# Side-chain requirements of a minibinder against a streptococcal DUF1697 protein

The target is a DUF1697 domain-containing protein from Streptococcus: MKGRGHMKTYICLLRGVNVGGKNRLSMTELKSVMEDAGCCDVKTYINSGNIIFRSSEEKLQEFCQDLIRKQFGLEIACQIISAEEVFAMAEQAPGWFNKTSDSKHNAIFSIAPWKAQDIIKRMPDIKSDIEQLVAVEHVLFWTCPKKDFSKTTYGKLAAKADVYAMTTVRNGNTFFKLVSLARDYEERFGS

The starting design is a 63-residue minibinder: MSDAQAQVRFLIENEGQELPKIEKRGNRIEINFKGDDDFTLYIDIEDEEDFEAIKKMVKEMYK

Here is the predicted structure of the unmutated complex.
Amino acid sequence: MKGRGHMKTYICLLRGVNVGGKNRLSMTELKSVMEDAGCCDVKTYINSGNIIFRSSEEKLQEFCQDLIRKQFGLEIACQIISAEEVFAMAEQAPGWFNKTSDSKHNAIFSIAPWKAQDIIKRMPDIKSDIEQLVAVEHVLFWTCPKKDFSKTTYGKLAAKADVYAMTTVRNGNTFFKLVSLARDYEERFGS
Amino acid sequence: MSDAQAQVRFLIENEGQELPKIEKRGNRIEINFKGDDDFTLYIDIEDEEDFEAIKKMVKEMYK
């Protein structure tokens, strides 16, 4: 059947929701609002604003940001990642990513229209003896030993508010959970 | 904001966890983040103003 467009699996990563008392956003209400707006099979993962869903919309970043503004009165930036994109990111993740519990691991997503390289060029150089950074199109994979976090360049990312605002950050456990959810969706709903 | 404040903000915003526990031990602050991957941040303080500023920031973020 033609006309609906082809449904694809997407992940929406919201920036800065449910941090303490700021930007309070009910994931249950967001799910309902997205379903009412035409998104299918909507599922949220933890309060940090991770939403997996199926859609045929062409401009999902604008769609999600406008929906949240209208329904919740919040200006929330987000990054949209297709299942295909998150699988490619996982394939390109460096071998050290999320491998040890004595290190901190983060996936630092750039928010469109910014790319991973836009973040790098606006940050000081890493301290390569205590942190590692690998850039892929729209994500930076970052690690440091937990004991060295306070000494790292990227542990201070929030000090550069304009650069930090170009990003939405997840830990390694969340990153691979999102990959797993995308894989489950493609197995259930793919094609 | 100070480097310490930036580090605390990064951890709070990106670990998606409950109110961190903040303890002072001599000239060092320990901030215990609880979540799916527990993490303790150690910050050497210069004076009591640094400690109070961090406590105030965390309180405001969870207000």

The target site combines nonpolar residues (F149, L157, A158, V169) with Y164 and several lysines, including K104, K146 and K156. The binder meets it mainly through helix 1, strand 3 and the loop preceding that strand. No design here has been made or assayed; all structures and binding effects are computed.

## E15R

Binder E15, in helix 1, forms a salt bridge with target K104. Introduced into the starting design, E15R gives a severely compromised predicted affinity. The mutant cannot be placed reliably on the target, plausibly because arginine turns an attraction to the lysine into repulsion.

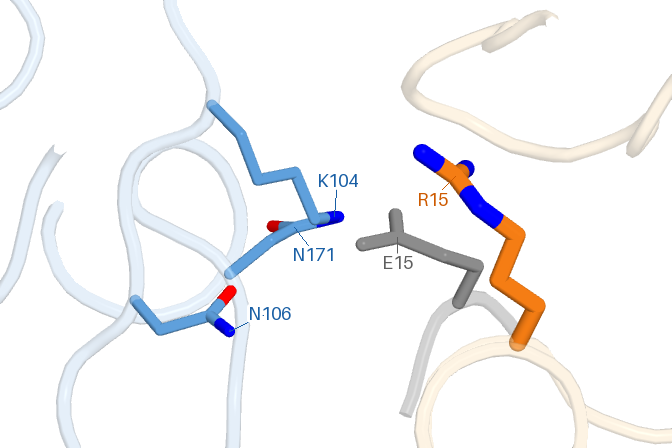
E15R beside target K104, N106 and N171, with the old side chain gray, the new one orange and target residues blue. Only one of the repeated predictions is pictured each time, with dashes for its possible hydrogen bonds; the text counts only contacts that most of the models share.

## R9F

Binder R9, in helix 1, rests against target A158. R9F appears beneficial to predicted binding, and the mutant becomes the current lead. The new ring lies against target Y164, and binder I43 reaches target F149. These nonpolar contacts may outweigh the lost salt bridge between binder D37 and target K146.

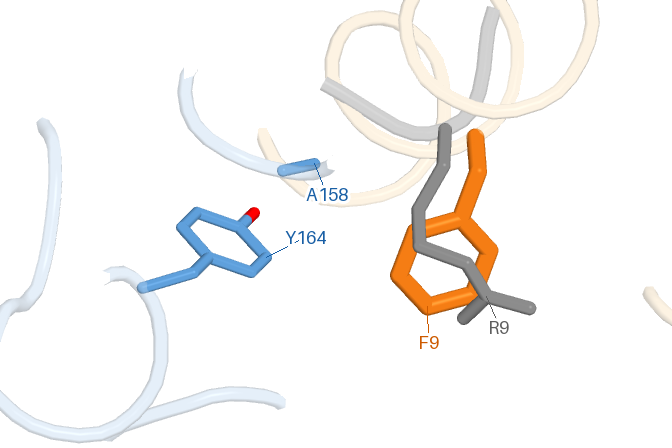
R9F with target A158 and Y164.

## L11A

Binder L11, in helix 1, contacts target F149. The computed effect of L11A on binding is strongly negative. Alanine makes no persistent contact, although binder Y42 now touches target K147. In this background, the leucine seems needed to cover the target's aromatic ring.

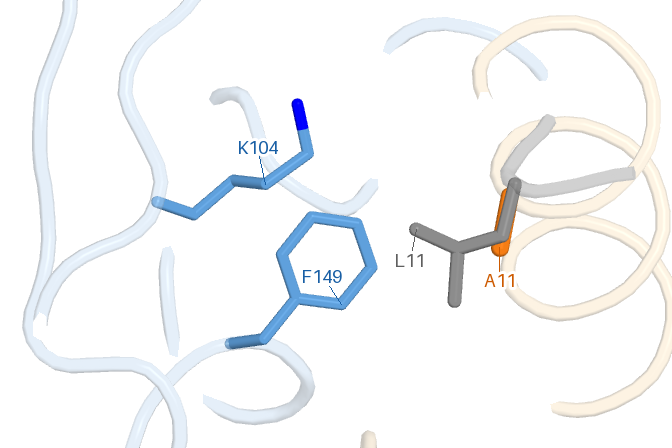
L11A with target K104 and F149.

## D3E+Q7F+Q17D+Y62F

In helix 1, binder D3 pairs with target K156, while Q7 lies across target F149, S150, G155 and K156 and hydrogen-bonds to the S150 backbone. Binder loop residue Q17 grazes target N47 and S48, and Y62 in helix 2 meets target G20. The modeled complex suggests that these mutations loosen binding relative to the current lead. E3, F7 and F62 keep their neighbors, but the S150 hydrogen bond disappears and D17 disengages. Phenylalanine's inability to form that bond is one possible cause.

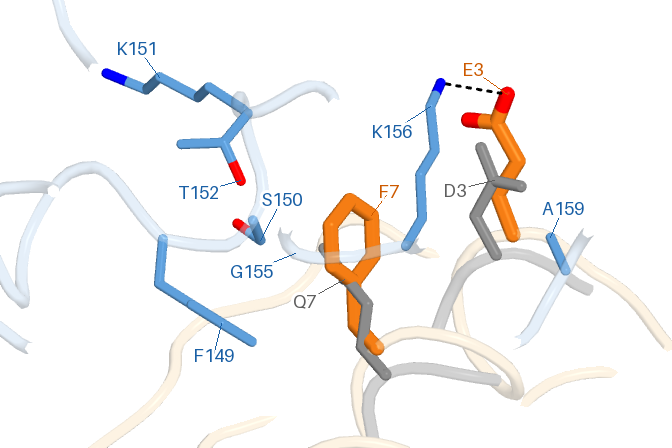
Q7F and D3E with target F149, S150, G155 and K156.

## L11V

Binder L11 still lies against target F149 in the current lead. L11V gives a greatly reduced predicted affinity. No dependable binding mode emerges. Valine is shorter and β-branched, so it may both fit the ring poorly and weaken helix 1.

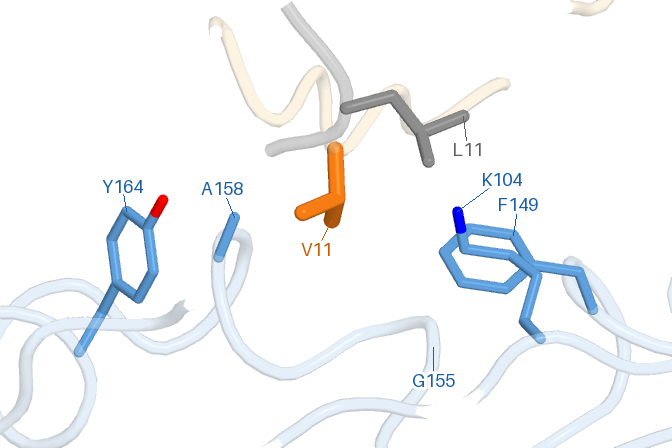
L11V with target K104, F149, G155, A158 and Y164.

## D44Q

Binder D44, in strand 3, hydrogen-bonds to target S150 and forms a salt bridge with K151. D44Q appears detrimental to modeled binding. Glutamine holds neither partner, and binder I43 leaves target F149, suggesting that the negative charge helps secure the strand.

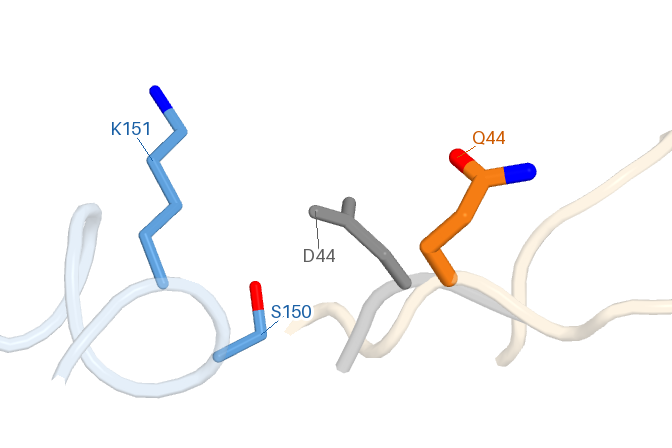
D44Q with target S150 and K151.

## S2T+Q7S+L11A+F51Y

Binder S2, near the N terminus, and F51, in helix 2, have no stable target partners. Binder Q7 touches target F149, S150, G155 and K156, and L11 shares F149. The predicted effect on binding is positive, and all four mutations enter the current lead.

S7 retains only target F149 and S150, without the backbone hydrogen bond, and A11 touches F149. Binder F9 shifts from target Y164 to A158, while binder F10 and L41 gain target G155 and K104, respectively. Since L11A alone is strongly unfavorable, shrinking positions 7 and 11 together may let the helix settle differently, though no single mutation can be credited.

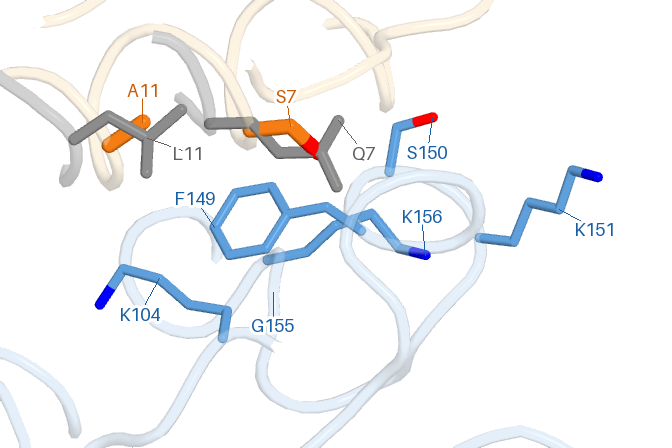
Q7S and L11A with target K104, F149, S150, G155 and K156.

## D36E

Binder D36, in the loop before strand 3, only brushes target Y45. The modeled complex suggests that D36E tightens binding, and it is carried forward. Glutamate lies against Y45 and hydrogen-bonds to it, probably because the extra methylene brings the same acidic group within reach.

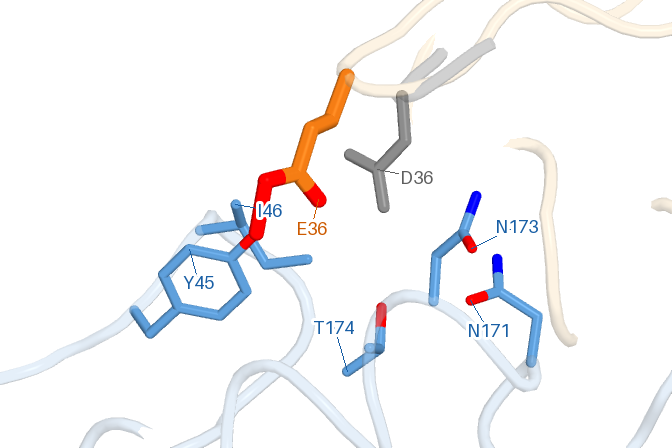
D36E with target Y45, I46, N171, N173 and T174.

## F10M

Binder F10, in helix 1, sits among target F149, G155, L157, A158, Y164 and V169. Introducing F10M lowers the predicted affinity. Methionine loses F149 and V169, and binder A11 also parts from F149. A flexible chain presumably fills this broad pocket less well than a ring.

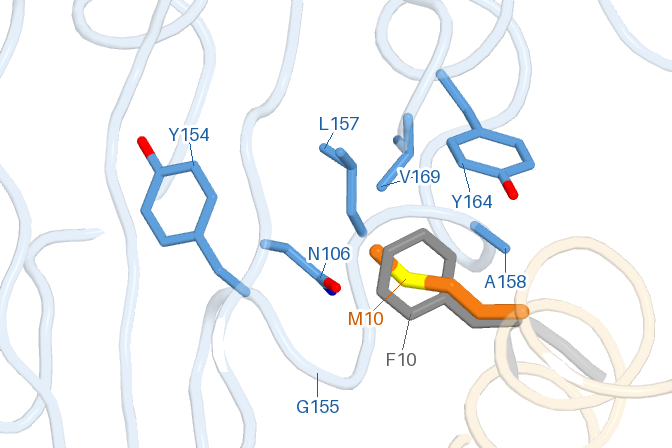
F10M with target G155, L157, A158, Y164 and V169.

## I43V

Binder I43, in strand 3, contacts target S150. I43V appears highly detrimental to computed binding. Valine keeps that contact, so the local interface does not explain the result. Binder D37 loses its hydrogen bond to target N173, and binder E36 and F39 no longer rest against target Y45 and K104, hinting at a displaced loop and strand.

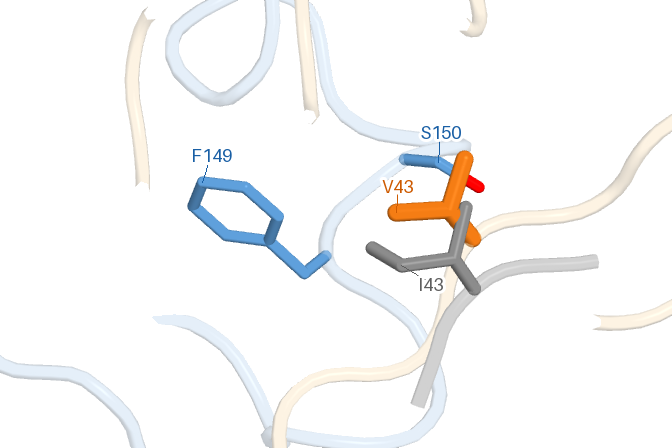
I43V with target F149 and S150.

## D3E+S7F+E15F+L41G

In helix 1, binder D3 pairs with target K156, S7 touches target F149 and S150, and E15 bonds to target K104 and N171. Binder L41, in strand 3, contacts target K104, K146 and F149. The expected effect on binding is strongly negative. The binder shifts: E3 and G41 disengage, F7 keeps only S150, and F15 lies against target K104, K146 and F149. Losing both salt bridges and the leucine probably contributes, though the effects cannot be separated.

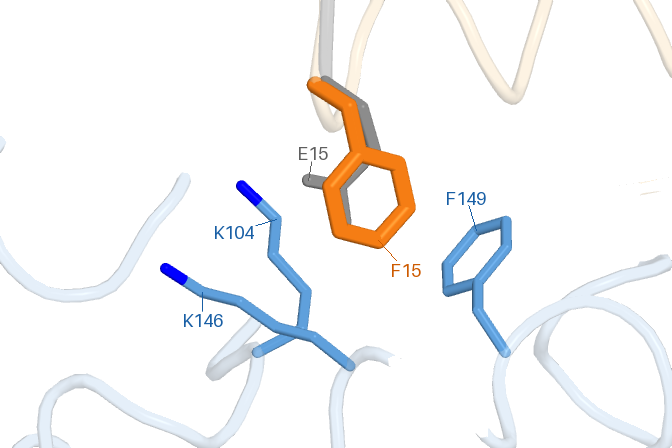
E15F with target K104, K146 and F149, the old binder superimposed on the new pose.

## F10V+I12W+G16T+Q17M

Binder F10 occupies its nonpolar pocket, and nearby I12 skims target V19. In the following binder loop, G16 grazes target V19 and G20, and Q17 meets target N47 and S48. The model suggests that this combination greatly loosens binding. W12 reaches target G20 and M17 meets target N18 and N47, but T16 has no lasting partner and V10 loses target G155 and V169. An underfilled pocket would agree with F10M, although the other mutations may matter too.

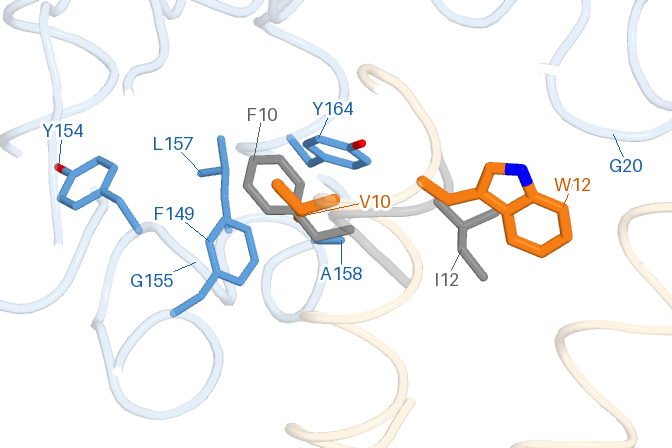
F10V and I12W with target G20, F149, L157, A158 and Y164.

## Y42W

Binder Y42, in strand 3, touches target K146 and K147 and shares a main-chain hydrogen bond with K146. Y42W gives a sharply compromised predicted affinity. Tryptophan retains only K147; its larger ring may prevent the backbones from aligning.

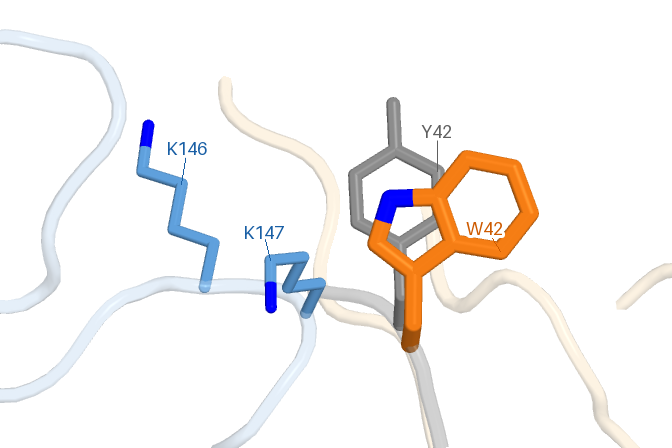
Y42W with target K146 and K147.

## E36Y+T40P+L41V+D44E

Binder E36 bonds to target Y45. Along binder strand 3, T40 brushes target K146, L41 contacts target K104, K146 and F149, and D44 pairs with target K151. The combination appears very detrimental to predicted binding. Y36 disengages, V41 loses K104, and E44 loses the salt bridge while keeping a backbone bond to target S150. P40 makes only glancing contacts and may distort the strand, but no cause is isolated.

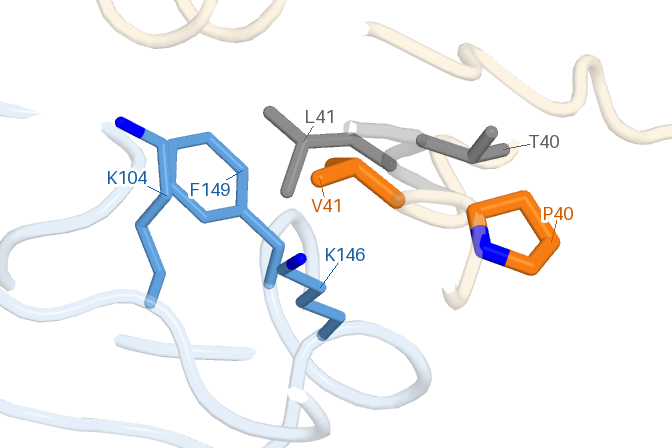
L41V and T40P with target K104, K146 and F149.

## D3E+A4Q+Q17L+Y42I

Binder D3 pairs with target K156, while its helix neighbor A4 has no regular partner. Binder Q17 meets target N47 and S48, and Y42 engages target K146 and K147. The computed effect on binding is strongly negative. E3 preserves the salt bridge, Q4 stays free and L17 makes only marginal contacts. I42 exchanges the K146 backbone bond for one to target S150, so, as with Y42W, altered strand pairing may contribute.

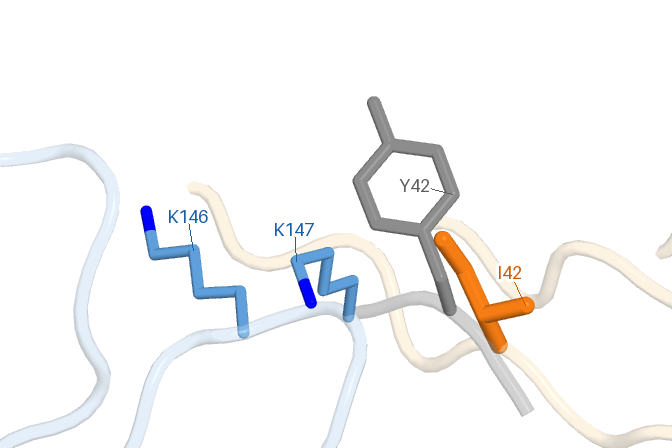
Y42I with target K146 and K147.

## A11L+E13D+E36D+L41A

Binder A11 and L41 both touch target F149, with L41 also reaching target K104 and K146. Binder E13, in helix 1, and E36 hydrogen-bond to target Y164 and Y45, respectively. The modeled complex suggests much looser binding than for the current lead. L11 and D13 keep their partners, D36 moves to target I46 and S48, and A41 loses contact. Binder Y42 also loses its backbone bond to target K146. A less secure strand 3 and the reversal of D36E probably both contribute.

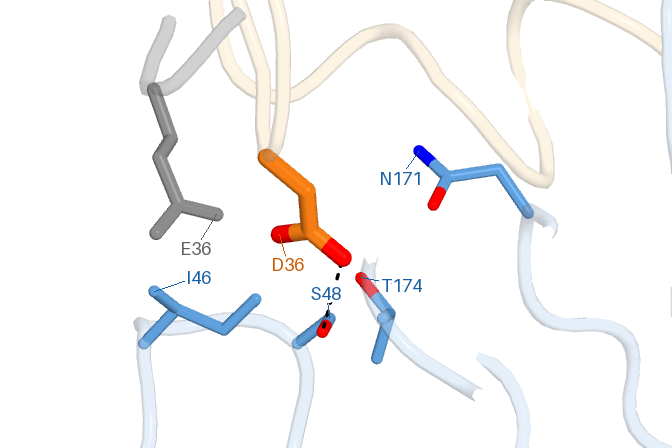
E36D with target I46, S48, N171 and T174, the old binder superimposed on the new pose.

## What the target wants from a binder

The best design, predicted to bind far better than the start, carries S2T+Q7S+R9F+L11A+D36E+F51Y: MTDAQASVFFAIENEGQELPKIEKRGNRIEINFKGEDDFTLYIDIEDEEDYEAIKKMVKEMYK

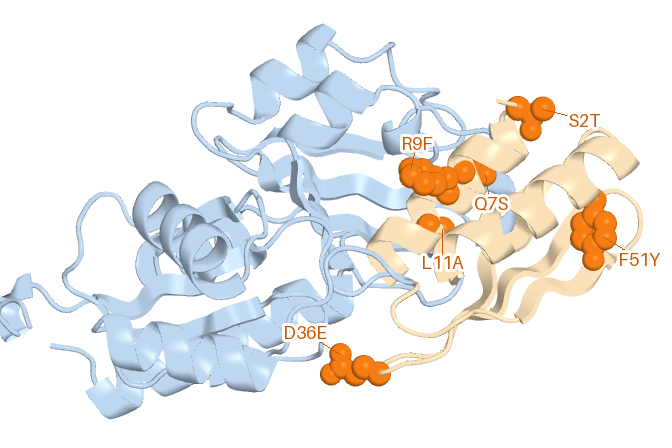
The final complex, with the target pale blue, the binder pale orange and side chains that differ from the start as orange spheres.

On binder helix 1, the predictions favor phenylalanine at position 10, in the pocket around target F149, L157 and V169, and another at position 9. Small residues at 7 and 11 are favored as part of a combined change, whereas shortening L11 alone is not.

Around this center, the predictions favor acidic binder residues: E15 for target K104, D44 for target K151, and E36, long enough to reach target Y45. Binder D3 pairs with target K156, though its contribution is never isolated.

On binder strand 3, they favor Y42 with its backbone bond to target K146, isoleucine at 43 and, judging only from combined mutations, leucine at 41. The changes to avoid are reversing or removing charges that face target lysines, replacing the ring at position 10, and resizing the side chains of this strand, where even conservative mutations carry large predicted costs.